The target is a DUF2255 family protein from the Terrabacteria group.

Target sequence: MGAWTEDELRRIDGVQELAIAPVRRNGELRRATPIWVVRVDDDLYVRAAYGANKGWHGVARSSHQAQIRAGGVQKDVAIEDADAAVNDAVDAAYRTKYGHYASIVDSINDAEHRTTTLRLVP

Starting nanobody, numbered sequentially along the chain: QVQLQESGGGLVEAGGSLRLSCLGSGLISSLLATGWFRQAPGKEREFVASIDRSTGTTNYADSVKGRFTISRDNAKNTVYLQMSSLKPEDTAVYYCAGITSGFSYVWGQGTQVTVSS

All structures and binding changes here are computed predictions, and none has been confirmed by measurement.

The first variant, G102A in CDR3, is about as good a predicted binder as the starting design. The nanobody's Gly102 makes a backbone hydrogen bond to target Tyr50, whereas alanine rests against that tyrosine without the bond. The exchange seems roughly even, and the starting design remains the template, the best design so far, on which the next mutation is made.

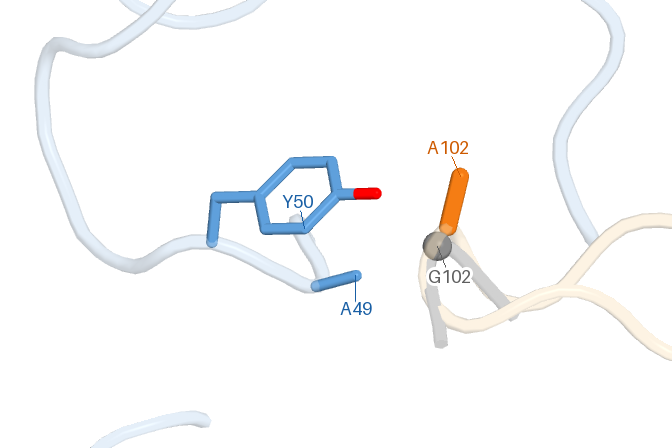
G102A beside target Ala49 and Tyr50, with the old side chain in gray, the new one in orange and target residues in blue. In every panel, a dashed line is a polar contact in that particular model; the text counts only contacts that most of the models share.

S104Q, also in CDR3, gives a far better predicted binder. The serine only grazes target Glu17, Pro34 and Trp36. The longer glutamine lies against Pro34, in a strand of the target, and hydrogen-bonds to its backbone, so added reach probably accounts for the gain. Elsewhere, nanobody Ala33 meets target Tyr101 and nanobody Ser50 bonds to the backbone of target His100. Nanobody Phe103 loses touch with target Ser107 and His113, and nanobody Trp107 loses its bond to target Glu17. This variant becomes the template.

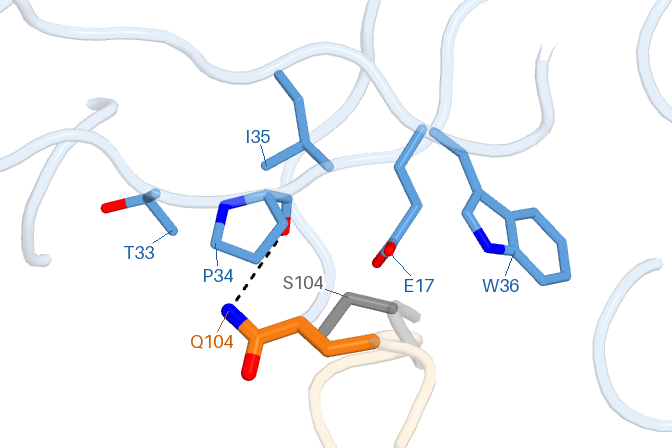
S104Q with target Glu17, Thr33, Pro34, Ile35 and Trp36.

With Y105L, the nanobody is a poorer predicted binder. Its CDR3 Tyr105 lies against target Gln16, Glu17 and Tyr101, hydrogen-bonding to Gln16 and, through its backbone, to Glu17. Leucine keeps the backbone bond and still touches Gln16 and Glu17, but gives up the Gln16 bond and the Tyr101 contact. Either loss could matter, and the tyrosine stays.

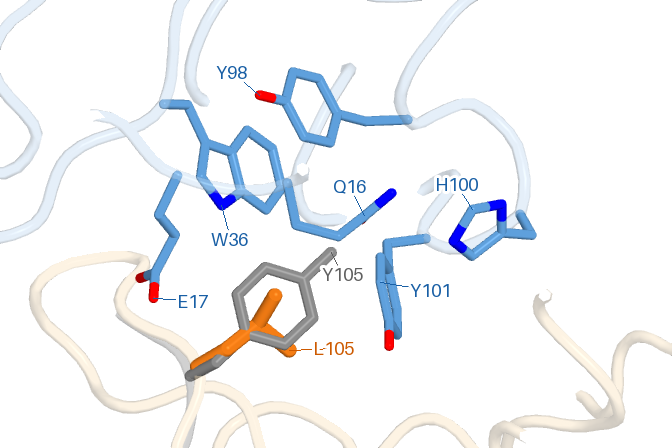
Y105L among target Gln16, Glu17, Trp36, Tyr98, His100 and Tyr101.

Y105F makes a better predicted binder. Phenylalanine also cannot form the tyrosine's hydrogen bond to target Gln16, but it keeps the contacts with Gln16, Glu17 and Tyr101 and the backbone bond to Glu17, and it adds target Trp36. This suggests that the aromatic ring matters more than the hydroxyl, and that leucine lacked the ring's reach. The bonds from nanobody Ser50 and Gln104 to the target backbone disappear, yet the variant takes over as the template.

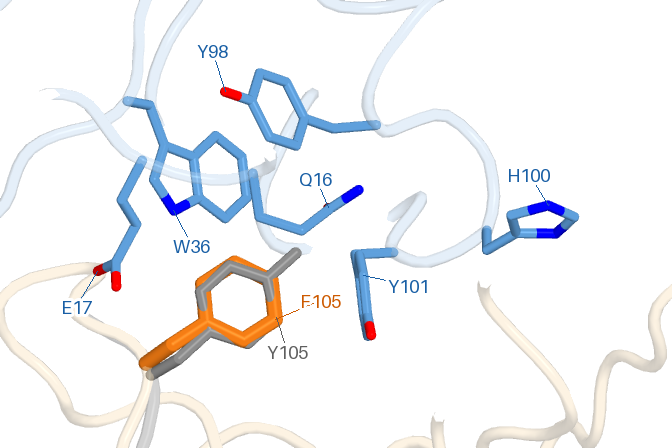
Y105F with target Gln16, Glu17, Trp36, Tyr98, His100 and Tyr101.

The I99F variant is a far poorer predicted binder. In the template, Ile99 of CDR3 nestles against target Trp36, Tyr101 and Ile104, a hydrophobic cluster well suited to a branched aliphatic side chain. With phenylalanine the complex cannot be modelled reliably, so its contacts are unknown. The ring may simply be too bulky for the space, and isoleucine is kept.

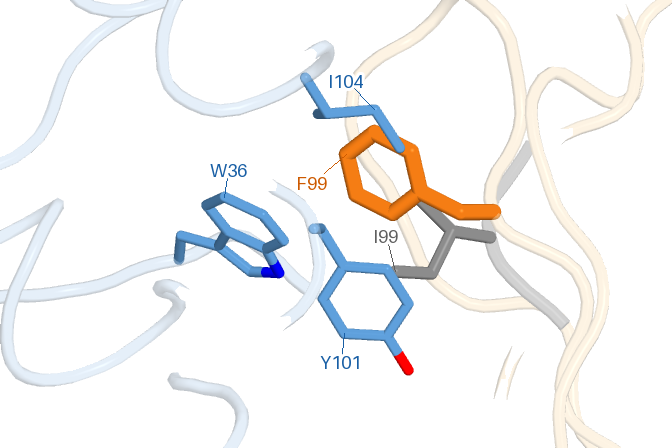
I99F beside target Trp36, Tyr101 and Ile104.

S101R leaves predicted binding about where it was. Ser101 in CDR3 hydrogen-bonds to target Tyr50, while arginine only brushes Ala49 and Tyr50. Nanobody Ser50 and Gln104 recover their bonds to the target backbone, and nanobody Phe103 gains side-chain contact with target Trp36. Either these offset the lost bond or that bond contributes little. The template is unchanged.

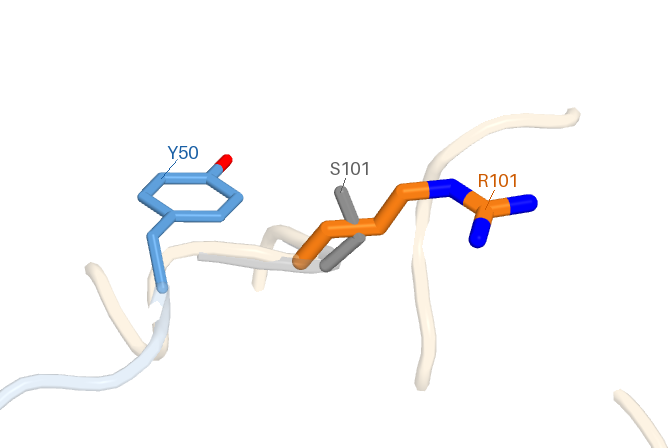
S101R next to target Tyr50.

G102R is likewise neither a better nor a poorer predicted binder. In place of the glycine's backbone bond to target Tyr50, arginine lies along that residue and makes a hydrogen bond of its own. Nanobody Ser101 loses its bond to the same tyrosine, while the bonds from nanobody Ser50 and Gln104 reappear. As with alanine, the nanobody seems just to hold this target loop in another way, and the mutation is not kept.

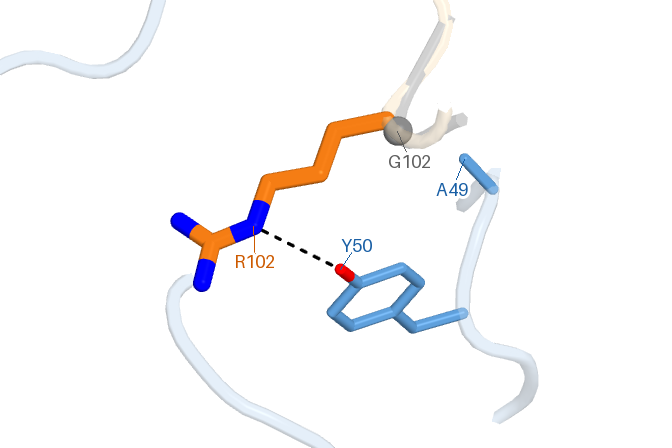
G102R with target Ala49 and Tyr50.

Q104W produces a far poorer predicted binder. Both the template's glutamine and the tryptophan sit against target Pro34, so the contacts do not explain the drop. One possibility is that a large, rigid indole is hard to accommodate beside the target strand, where a slender, flexible polar chain fits. Glutamine stays.

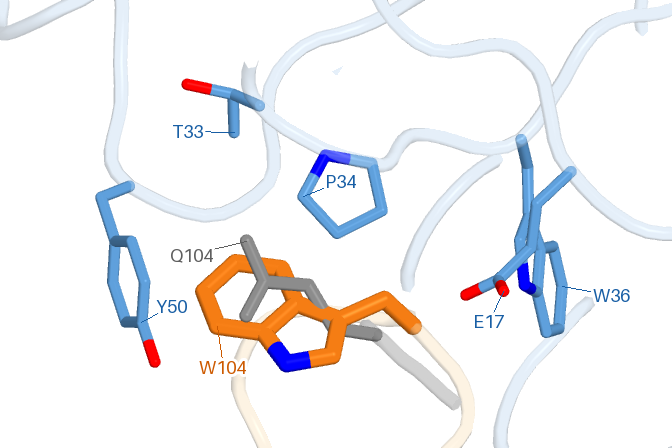
Q104W among target Glu17, Thr33, Pro34, Trp36 and Tyr50.

F105W is on a par with the template as a predicted binder. Tryptophan keeps the phenylalanine's contacts with target Gln16, Glu17, Trp36 and Tyr101 and extends to Pro34 and Tyr98. The backbone bond to Glu17 gives way to bonds with the backbones of Gln16 and Pro34. Nearby, nanobody Gln104 shifts from target Pro34 to Thr33, nanobody Phe103 reaches target His113, and nanobody Ser101 loses its bond to target Tyr50. The site apparently accepts a larger aromatic ring, but the wider contact brings no net gain, and phenylalanine remains.

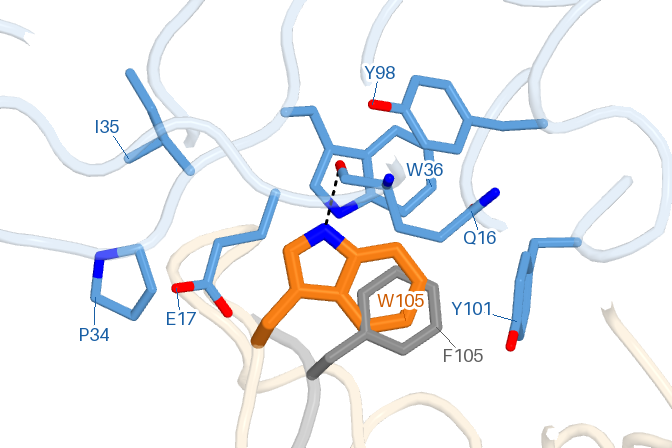
F105W with target Gln16, Glu17, Pro34, Ile35, Trp36, Tyr98 and Tyr101.

Predicted binding also holds steady with F103M. Phe103 in CDR3 bonds through its backbone to target Trp36 and sets its ring against target Ala49 and the helix residues Ile104 and Ile108. Methionine preserves all of this and also touches target Ser107, while nanobody Gln104 regains its bond to target Pro34. A long hydrophobic chain seems able to stand in for the ring on this greasy patch. The template keeps phenylalanine.

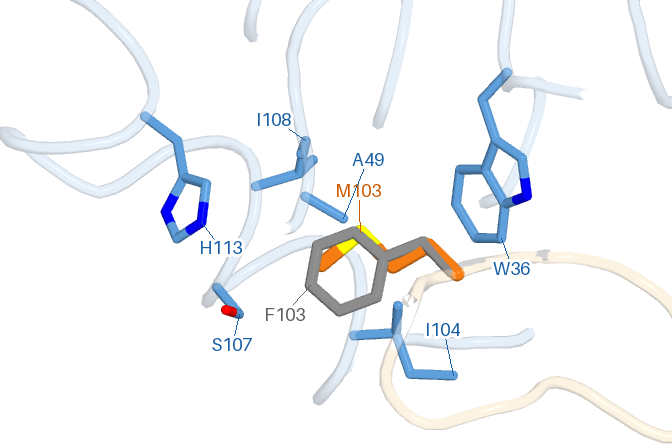
F103M beside target Trp36, Ala49, Ile104, Ser107, Ile108 and His113.

F105V yields a far poorer predicted binder. The phenylalanine spans target Gln16, Glu17, Trp36 and Tyr101, and with valine no dependable binding arrangement emerges. Valine is probably too short to bridge these residues, which fits the decline with leucine and the tolerance of aromatic rings here. The mutation is dropped.

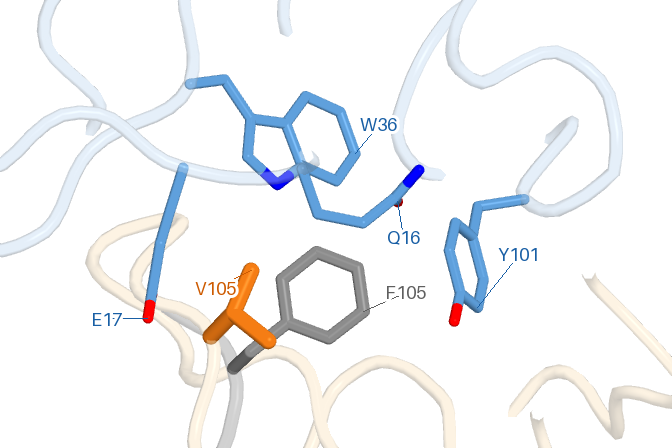
F105V with target Gln16, Glu17, Trp36 and Tyr101.

T100N, in CDR3, is a better predicted binder. Neither threonine nor asparagine makes lasting contact with the target. Nanobody Ser50 and Gln104 regain their bonds to the backbones of target His100 and Pro34, but these also returned with S101R and G102R without any benefit, so the contacts leave the gain unexplained. Asparagine may favor a CDR3 shape that suits the target. The variant becomes the template.

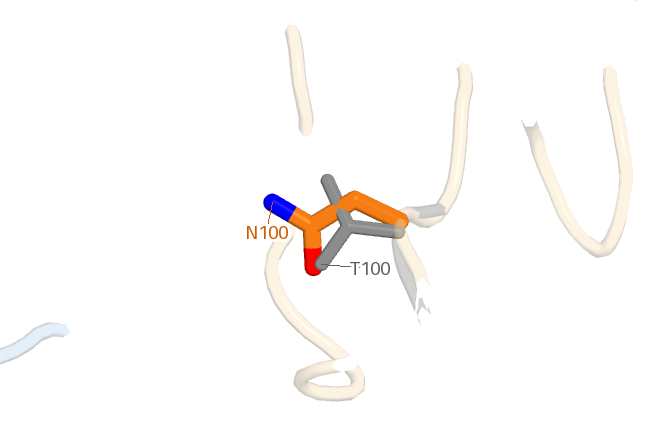
T100N, with no target residue close enough to be drawn.

D52N in CDR2 results in a poorer predicted binder. Aspartate and asparagine both hydrogen-bond to Ser103 in a target helix, and nanobody framework residue Phe47 even gains contact with target Tyr101. The pattern of contacts therefore does not account for the loss. A charged carboxylate may accept the serine's hydrogen bond more strongly than a neutral amide does. Aspartate is retained.

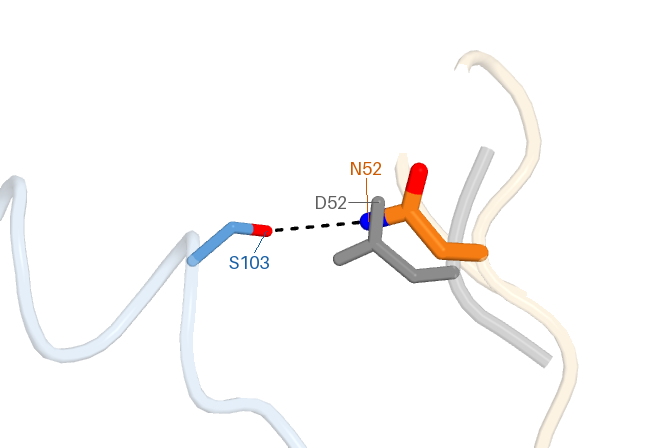
D52N next to target Ser103.

S101V makes no real difference to predicted binding. Valine has no hydroxyl to maintain the serine's bond to target Tyr50, and it only skims Ala49 and Tyr50. No new contact appears elsewhere to compensate, which suggests that the bond is dispensable. The template stays as it is.

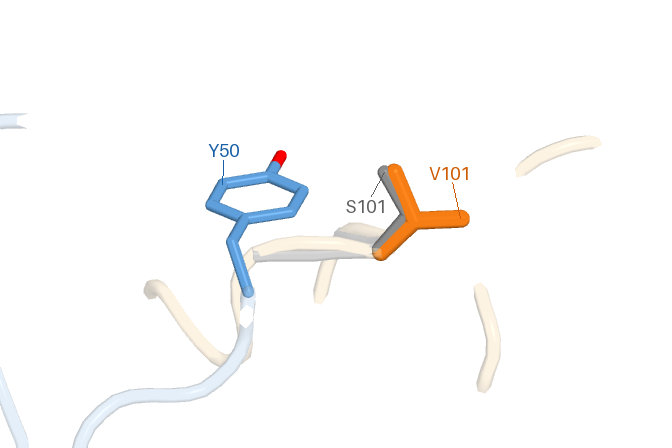
S101V beside target Tyr50.

With F103S comes a far poorer predicted binder. Serine keeps the backbone bond to target Trp36 but loses the ring's contacts with target Ala49, Ile104 and Ile108. A restored bond from nanobody Trp107 to target Glu17 does not make up for this. Since methionine was tolerated, hydrophobic coverage of the patch is probably what this position supplies. Phenylalanine stays.

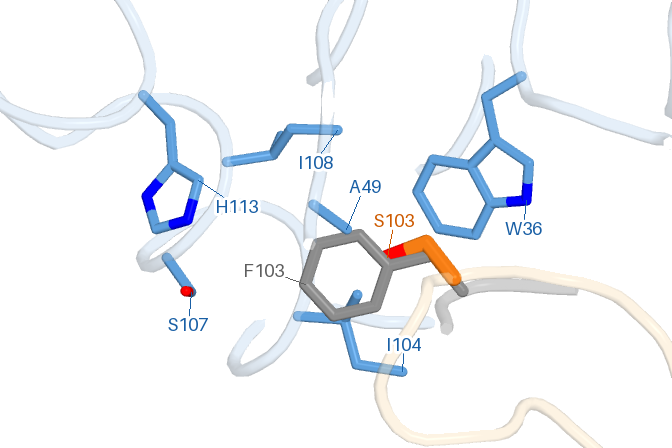
F103S among target Trp36, Ala49, Ile104, Ser107, Ile108 and His113.

The CDR1 mutation L32I gives a poorer predicted binder. Both isomers touch target Ile104, and the variant adds contacts between nanobody Phe47 and target Tyr101 and between nanobody Phe103 and target Trp36. The contacts offer no clear cause. Isoleucine branches closer to the backbone, which might alter the fit or the shape of the loop. Leucine is kept.

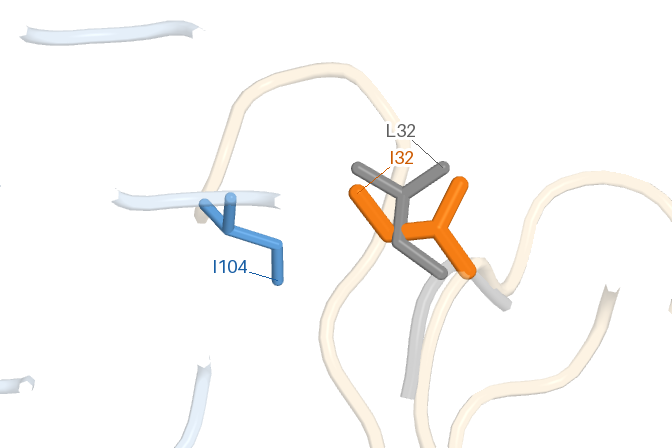
L32I next to target Ile104.

S101K is about equal to the template as a predicted binder. Lysine gives up the serine's bond to target Tyr50 and makes only glancing contact with Ala49 and Tyr50, as arginine and valine did. The position appears largely indifferent to size and positive charge, and the mutation is not adopted.

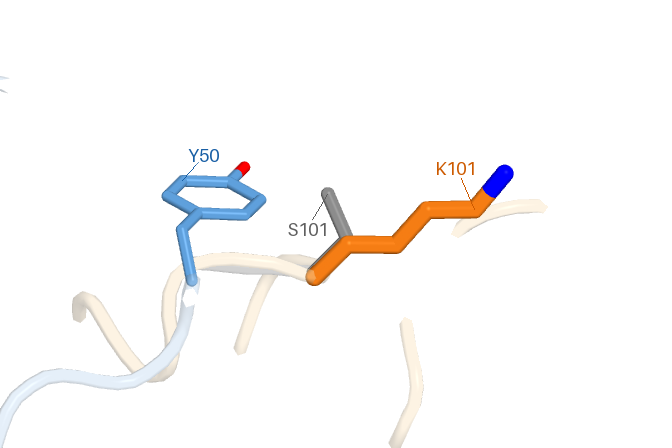
S101K with target Tyr50.

The best design overall carries T100N, S104Q and Y105F. It is a far better predicted binder than the starting nanobody, and its interface is modelled with confidence.

Final nanobody: QVQLQESGGGLVEAGGSLRLSCLGSGLISSLLATGWFRQAPGKEREFVASIDRSTGTTNYADSVKGRFTISRDNAKNTVYLQMSSLKPEDTAVYYCAGINSGFQFVWGQGTQVTVSS

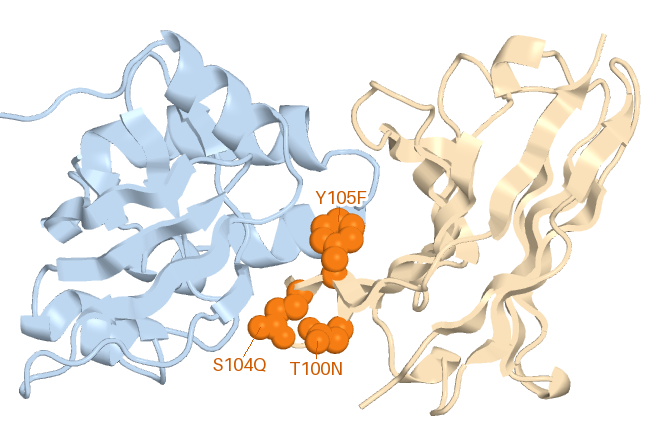
The final complex, with the target in pale blue, the nanobody in pale orange and the side chains that differ from the start as orange spheres.

The predictions favor a binder whose CDR3 covers the hydrophobic surface around target Trp36, Tyr101 and Ile104 with side chains of the right size. Nanobody position 99 is best left as isoleucine, against that cluster. Position 103 needs a large hydrophobic residue, phenylalanine or methionine, over target Ala49, Ile104 and Ile108. Position 105 needs an aromatic ring between target Gln16, Glu17, Trp36 and Tyr101, with phenylalanine or tryptophan preferred to tyrosine.

Around this core, the predictions favor glutamine at nanobody position 104, where it reaches target Pro34, aspartate at 52 facing target Ser103, and leucine at 32 against target Ile104. Asparagine at nanobody position 100 helps without steadily touching the target. Nanobody positions 101 and 102, near target Tyr50, tolerate every substitution tried but gain from none.

The changes predicted to be most costly are bulky rings at nanobody positions 99 and 104 and small side chains at 103 and 105. Leucine at 105 and even the conservative D52N and L32I are also best avoided. Extra contacts alone are a weak guide, since several variants gain them without becoming better predicted binders.